Interviewer: The target is a bacterial tetratricopeptide repeat protein: MSVAELYETGFQARCDGKYGYAKMMFESILGQEPNHADAQWQMGLIQGFEGDFDGSIATLQKVVDANPAHIHARYDLGMTQMMLGMDEEACAHFHEVLRQDPSHEKAKQQIAYCG

The starting antibody Fv, numbered sequentially along each chain, is: VH: EVQLVESGGGLVQPKGSLKLSCAASGFTFSSFLMNWVRQAPGKGLEWVARIESKSKSYATYYADSVKDRFTISRDDSQSMLYLQMNNLKTEDTAMYYCVRTVRNIPDVPPGKNTTYWGQGTLVTVSA VL: DIQMTQSTSSLSASLGDRVTISCRASQDISKPLNWYQQKPDGTVKVLIYYASNLQSGVPSRFSGSGSGTDYSLTISNLEQEDIATYFCQQDYNNLWTFGGGTKLEIK

Predicted structure:
Amino acid sequence: MSVAELYETGFQARCDGKYGYAKMMFESILGQEPNHADAQWQMGLIQGFEGDFDGSIATLQKVVDANPAHIHARYDLGMTQMMLGMDEEACAHFHEVLRQDPSHEKAKQQIAYCG
Amino acid sequence: EVQLVESGGGLVQPKGSLKLSCAASGFTFSSFLMNWVRQAPGKGLEWVARIESKSKSYATYYADSVKDRFTISRDDSQSMLYLQMNNLKTEDTAMYYCVRTVRNIPDVPPGKNTTYWGQGTLVTVSA
Amino acid sequence: DIQMTQSTSSLSASLGDRVTISCRASQDISKPLNWYQQKPDGTVKVLIYYASNLQSGVPSRFSGSGSGTDYSLTISNLEQEDIATYFCQQDYNNLWTFGGGTKLEIK
């Protein structure tokens, strides 16, 4: 399967809650392209859905550090941090999302809850 | 599989002490904030105490009814939540539940809101 | 303290009915409002979080709505397993409070 086919399959599996299968697909991508930002982003999401929020934050932080323009991963990093009460860190990410994309509706919603 | 198993309940005299435990498994315990909730026989649910994760320096919060008598604590290395209950009163008689949760914020996807309740442990405070 | 009021303490309905359980906060809580189901055996589960979000694994016949001070839980197509007590709970601050509960019985 191509990287694109692996990604689409893994994405659908994650949406269906089939996290083991989704991880297999994204790990296959990362075996071929170790720096594939979207596959790393999806792995970070799966960690969060499986309740490993510390691991999710670490993974998503690596994605945004290497890819400063990856808005989706930055928003998801902020959300995960907010769920843990890491308000300063999360709000900084939401502000950065809005600096890059002023029309980002979900980040606008979250900013309302940043003290 | 997420499991929360409370223990340490029992019969105790007024002014006595008990320490409740909650053994957690099937998830990364250190990532979650934890609560104790109790239910007196025939009554509704009453929040007792909360302890934050390491990310909030394990900050603690208590209901006024138990403040200065109860102490919530956790051991992330053993995946254990505790409630030390001192100077117990008959009104402390209740089923005590361990509750795992995350902060309640807007637009959290359903799979990431992972609130779970244990089965409870009974504390009876009687002369 | 934020007081949560469920004005109906018990409610009887028939299988297949639509029922609505109300919850009022003593002040504006801006939607961090959860609904819990307690089965007769004492088991407690979350149904709804943040006023309207359905918890994973909860049947779609459950729904939540509301904002500010007024919130509701709706159960459509009532089923036998819905016999339970339903509690609202505010999570607006670190000091949770619960409503008094609404016991649902099937006629």

Designer: Every structure and outcome here is predicted, and none is measured.

Interviewer: Compare the mutant carrying heavy-chain S31G, R103K and V108I with its parent, the starting design. Which is predicted to bind more tightly?

Designer: The parent, by far. There, heavy-chain Ser31 hydrogen-bonds to target Asp54, and heavy-chain Val108 rests against target Met83. Heavy-chain Arg103 also lies against that methionine, pairs backbones with it, and forms a salt bridge with target Asp87. The mutant has no reliable modelled placement, so I can't say which swap does the damage.

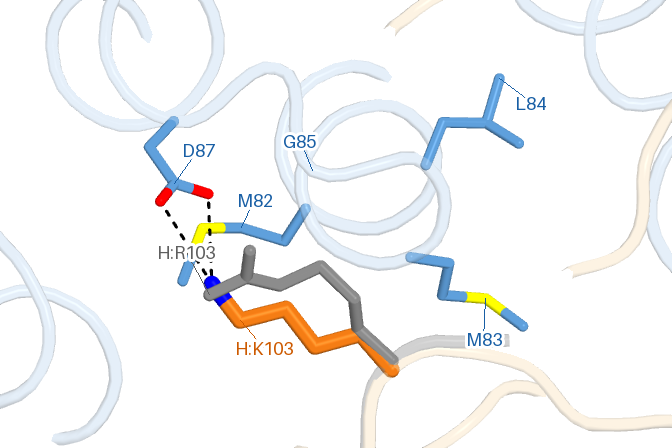
Heavy-chain R103K is shown near target Met83, Leu84 and Asp87, with the old side chain gray, the new one orange and target residues blue. Dashes in these pictures mark polar contacts in a single prediction; the discussion ignores those that don't recur across predictions.

Interviewer: How does predicted binding shift, if at all, with heavy-chain R103K plus light-chain S30L and Y50N?

Designer: It shifts sharply downward. In the parent, light-chain Tyr50 hydrogen-bonds to target Tyr113, which light-chain Ser30 only grazes. Asparagine may be too short to keep that bond, and lysine lacks arginine's broad hydrogen-bonding tip. Both are inferences, since the mutant's position on the target is uncertain.

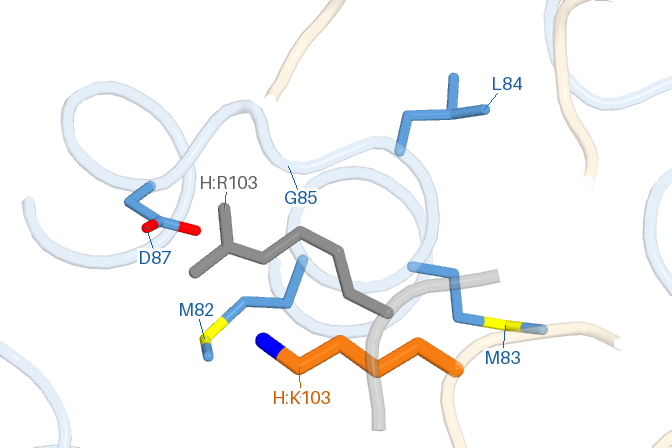
Heavy-chain R103K is shown with target Met82 through Gly85 and Asp87.

Interviewer: Do heavy-chain S31V, P106M and T114N bring a gain in affinity?

Designer: No, predicted affinity falls steeply. Valine removes the hydroxyl that heavy-chain Ser31 offers target Asp54. Heavy-chain Pro106, in the CDR-H3 loop, nestles against target Gln109, Gln110 and Tyr113, and methionine may loosen that bend. Heavy-chain Thr114 has no lasting target contact. No dependable complex emerges to test these ideas.

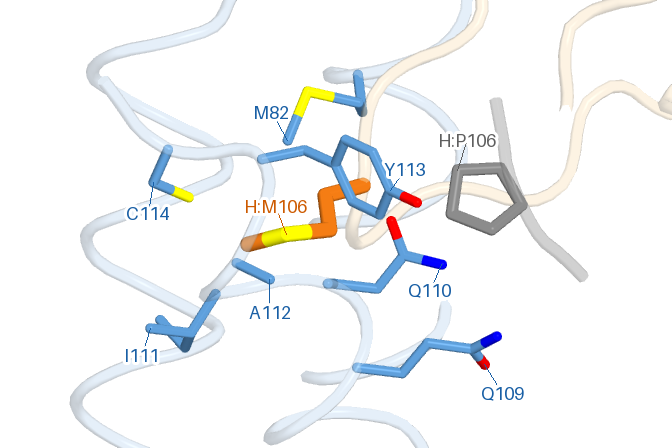
Heavy-chain P106M is overlaid on the parent's pose beside target Gln109, Gln110 and Tyr113.

Interviewer: How does the mutant with heavy-chain T28Q, R103W and D107F fare against the parent?

Designer: Far worse, in the prediction. Aromatic rings replace the charges behind the salt bridges from heavy-chain Arg103 to target Asp87 and from heavy-chain Asp107 to target Lys106. Heavy-chain Thr28 only brushes target Gly51 and Asp52. Lost charge or added bulk could be responsible, but the new contacts are unresolved.

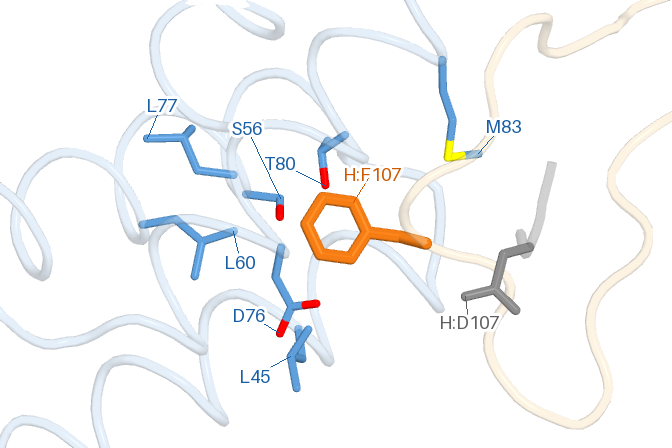
Heavy-chain D107F is overlaid on the parent's pose, with target Leu45, Asp76, Thr80 and Met83.

Interviewer: Which is expected to bind more tightly, the parent or the mutant with heavy-chain S30K, F32Y and D107N?

Designer: The mutant, by a wide margin, and it becomes the parent. Heavy-chain Phe32, in CDR-H1, simply leans on target Phe53. Tyrosine keeps that contact, reaches target Asp54 and Leu84, and hydrogen-bonds to Asp54 and the backbone of Phe53 and Asp54. A ring with a hydroxyl seems well suited to this partly greasy, partly polar patch.

Heavy-chain Asn107 trades the salt bridge for a hydrogen bond to target Gln109, while heavy-chain Lys30 makes no persistent contact. Elsewhere, heavy-chain Arg100 and Asn113 gain bonds to the backbone of target Gly51 and Phe49 respectively, though heavy-chain Ser31 loses its bond. The tyrosine looks the likeliest contributor, but the swaps arrive together.

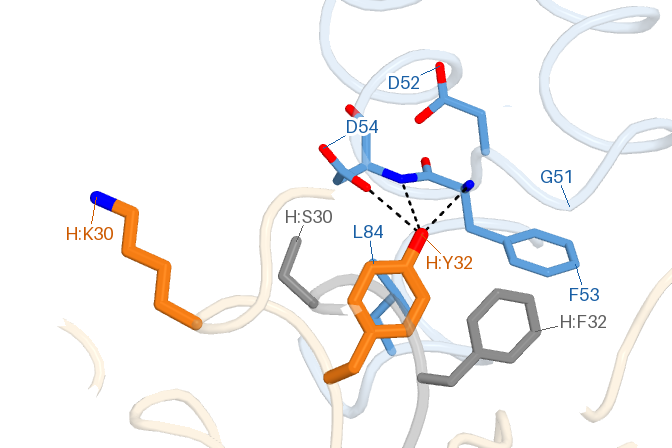
Heavy-chain F32Y and S30K are shown with target Phe53, Asp54 and Leu84.

Interviewer: Does binding shift with heavy-chain I105V?

Designer: It shifts upward in the prediction, and the swap is carried forward. Isoleucine here touches target Met79, Met82 and Met83, whereas valine, a carbon smaller, keeps only Met82 and Met83. Heavy-chain Asn113 also loses its bonding to the backbone of target Phe49. Valine may fit more comfortably among the methionines, but the contacts don't explain the gain.

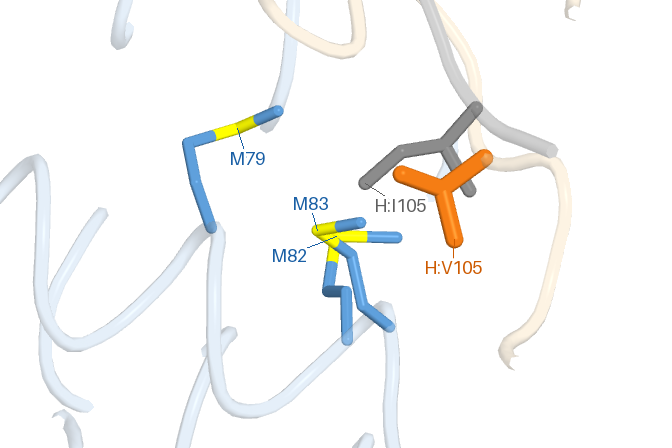
Heavy-chain I105V is shown with target Met79, Met82 and Met83.

Interviewer: Is heavy-chain Y32F with N107D and K112E a gain-of-affinity combination?

Designer: No, it greatly reduces predicted affinity. Reverting heavy-chain Tyr32 removes its hydroxyl, and reverting heavy-chain Asn107 changes a residue that now bonds to target Gln110. Heavy-chain Lys112 lies against target Phe49 and Phe53, where a negative charge is probably unwelcome. The mutant finds no convincing placement, so these causes can't be separated.

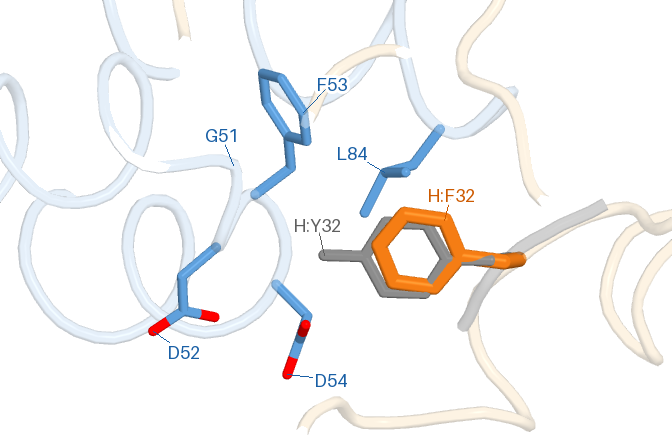
Heavy-chain Y32F is overlaid on the parent's pose near target Phe53, Asp54 and Leu84.

Interviewer: How do heavy-chain Y32F, V102I and V108G fare?

Designer: Much worse than the parent, as modelled. The hydroxyl goes again. Heavy-chain Val102 sits against target Phe53 and Met83, where isoleucine might crowd, and glycine strips away the side chain that heavy-chain Val108 lays on that methionine. Without a trustworthy mutant complex, these remain possibilities.

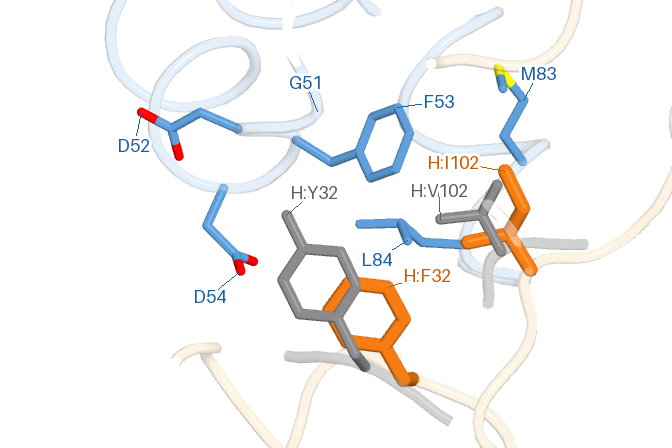
Heavy-chain Y32F and V102I are shown with target Phe53, Asp54, Met83 and Leu84.

Interviewer: Compare heavy-chain K56S, R100Y and N113S with the parent. Which has the tighter predicted binding?

Designer: The parent, by a long way. Its heavy-chain Lys56 touches target Gly85 and forms a salt bridge with target Asp87, which serine cannot do. Heavy-chain Arg100 bonds to the backbone of target Gly51, and heavy-chain Asn113 meets target Glu50. Removing positive charges near this acidic surface may be costly, though the mutant's arrangement is unclear.

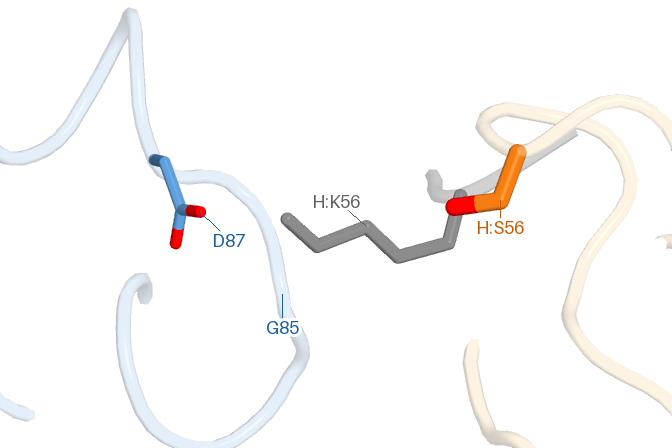
Heavy-chain K56S is overlaid on the parent's pose beside target Gly85 and Asp87.

Interviewer: How does binding move, if at all, with heavy-chain Y32H, R103S and N113Y?

Designer: It is predicted to drop heavily. Histidine probably can't match the reach of heavy-chain Tyr32 toward target Asp54. Serine offers target Met83 less surface than heavy-chain Arg103 does, and tyrosine adds bulk where heavy-chain Asn113 meets target Glu50. No reliable structure shows which matters most.

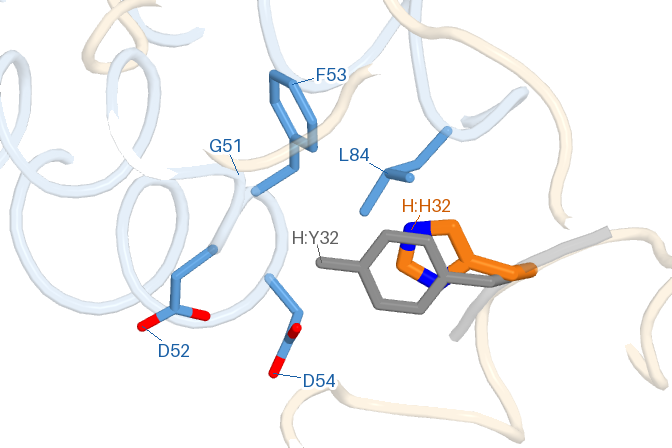
Heavy-chain Y32H is overlaid on the parent's pose with target Phe53, Asp54 and Leu84.

Interviewer: Do heavy-chain P106D, N107G and K112M raise affinity?

Designer: Yes, predicted affinity improves, and this mutant becomes the parent. Heavy-chain Asp106 keeps proline's backbone bond to target Gln110 and its contact with target Tyr113, and adds a hydrogen bond to that tyrosine. Heavy-chain Gly107 gives up asparagine's bond, only skimming target Met79 and Gln110.

Heavy-chain Met112 covers target Phe49 and Phe53 as lysine does, and also reaches target Met83. An uncharged, flexible side chain plausibly suits this hydrophobic cluster. Nearby, the backbones of heavy-chain Gly111 and Asn113 gain bonds to target Tyr19 and Phe49 respectively. No single swap can take the credit.

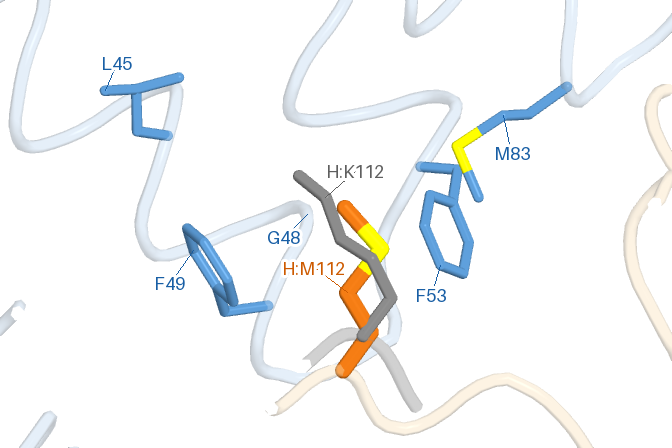
Heavy-chain K112M is shown with target Phe49, Phe53 and Met83.

Interviewer: How does the mutant with heavy-chain S53T, V108G and P109W fare?

Designer: Far worse, by prediction. Heavy-chain Pro109 touches target Phe49, and tryptophan extends that to target Leu45, Asp76, Met79 and Met83. However, heavy-chain Gly108 loses valine's hold on target Met83, and heavy-chain Thr53 loses serine's faint contact with target Leu84. Heavy-chain Tyr32 also loses its bonds to the target backbone, while heavy-chain Ser55 switches its bond from target Leu84 to Gly85. The large ring may gain surface at the price of shifting the whole interface.

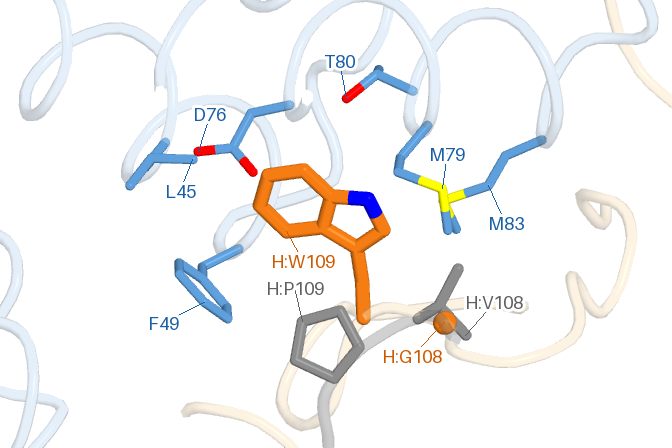
Heavy-chain P109W and V108G are shown with target Leu45, Phe49, Met79 and Met83.

Interviewer: Between the parent and heavy-chain Y32L, S53E and G111R, which is modelled to bind more tightly?

Designer: The parent, by a large margin. Heavy-chain Leu32 keeps only the contact with target Phe53 and none of tyrosine's hydrogen bonds. Heavy-chain Glu53, like serine, hardly meets the target, and heavy-chain Arg111 retains glycine's backbone bond to target Tyr19. Heavy-chain Ser31 regains its bond to target Asp54, but heavy-chain Ser55 and Arg100 lose theirs to the target backbone. The missing tyrosine is a plausible cause, though it isn't isolated.

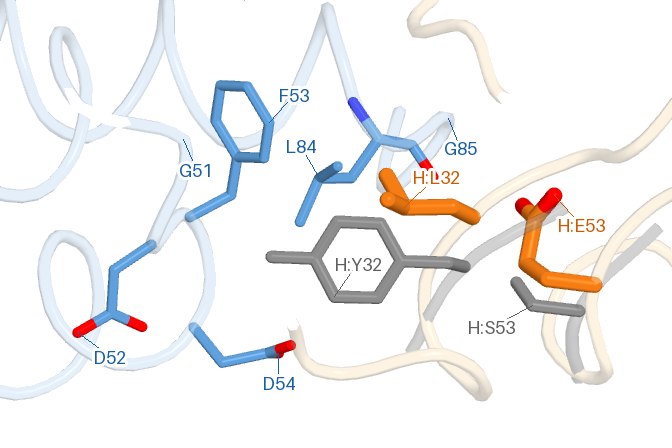
Heavy-chain Y32L and S53E are shown with target Phe53, Asp54, Leu84 and Gly85.

Interviewer: What shift in binding, if any, comes with heavy-chain V102P, G111D and Y116P?

Designer: A large predicted drop. In the parent, heavy-chain Val102 contacts target Phe53 and Met83, heavy-chain Gly111 bonds to target Tyr19, and heavy-chain Tyr116 bonds to the backbone of target Glu50. Adding prolines and removing a glycine restricts the backbone and could reshape CDR-H3, but there is no credible mutant complex to confirm it.

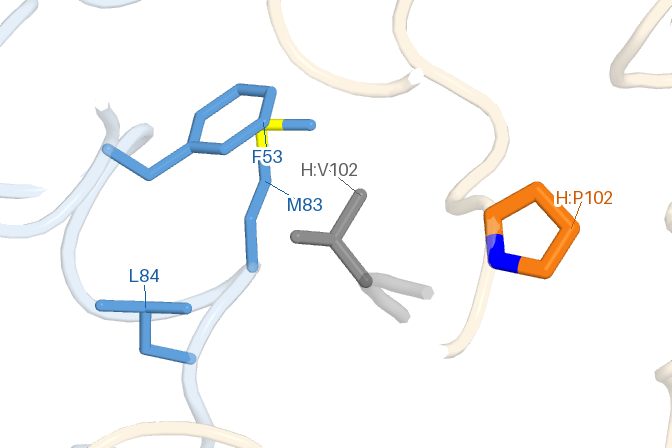
Heavy-chain V102P is overlaid on the parent's pose beside target Phe53, Met83 and Leu84.

Interviewer: Which design comes out best overall?

Designer: The one with heavy-chain S30K, F32Y, I105V, P106D, D107G and K112M, which is predicted to bind far better than the start: VH: EVQLVESGGGLVQPKGSLKLSCAASGFTFKSYLMNWVRQAPGKGLEWVARIESKSKSYATYYADSVKDRFTISRDDSQSMLYLQMNNLKTEDTAMYYCVRTVRNVDGVPPGMNTTYWGQGTLVTVSA VL: DIQMTQSTSSLSASLGDRVTISCRASQDISKPLNWYQQKPDGTVKVLIYYASNLQSGVPSRFSGSGSGTDYSLTISNLEQEDIATYFCQQDYNNLWTFGGGTKLEIK

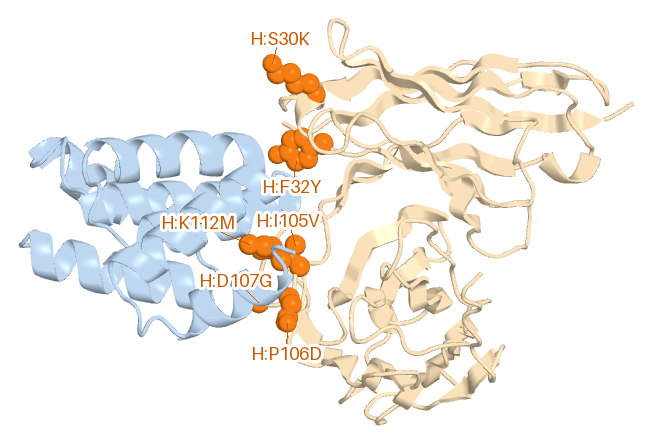
The final complex has the target in pale blue and the binder in pale orange, with side chains that differ from the start as orange spheres.

Interviewer: So what does this target want from a binder?

Designer: The predictions favor a heavy-chain interface that covers target Phe49, Phe53, Met82 and Met83 with modest hydrophobic side chains: heavy-chain Val102, Val105, Val108, Pro109 and Met112. Around that patch they favor polar partners, especially heavy-chain Tyr32 at target Phe53 and Asp54, along with heavy-chain Asp106 at target Tyr113 and heavy-chain Lys56 at target Asp87. Heavy-chain Ser55, Arg100, Arg103, Asn113 and Tyr116 hold the target's backbone through hydrogen bonds.

They disfavor mutants that replace heavy-chain Tyr32 or Arg103, cut heavy-chain Val108 to glycine, put an acid at heavy-chain position 112, or add large rings or prolines to CDR-H3. Only heavy-chain I105V is assessed alone, so the other preferences are inferred from contacts and combined swaps.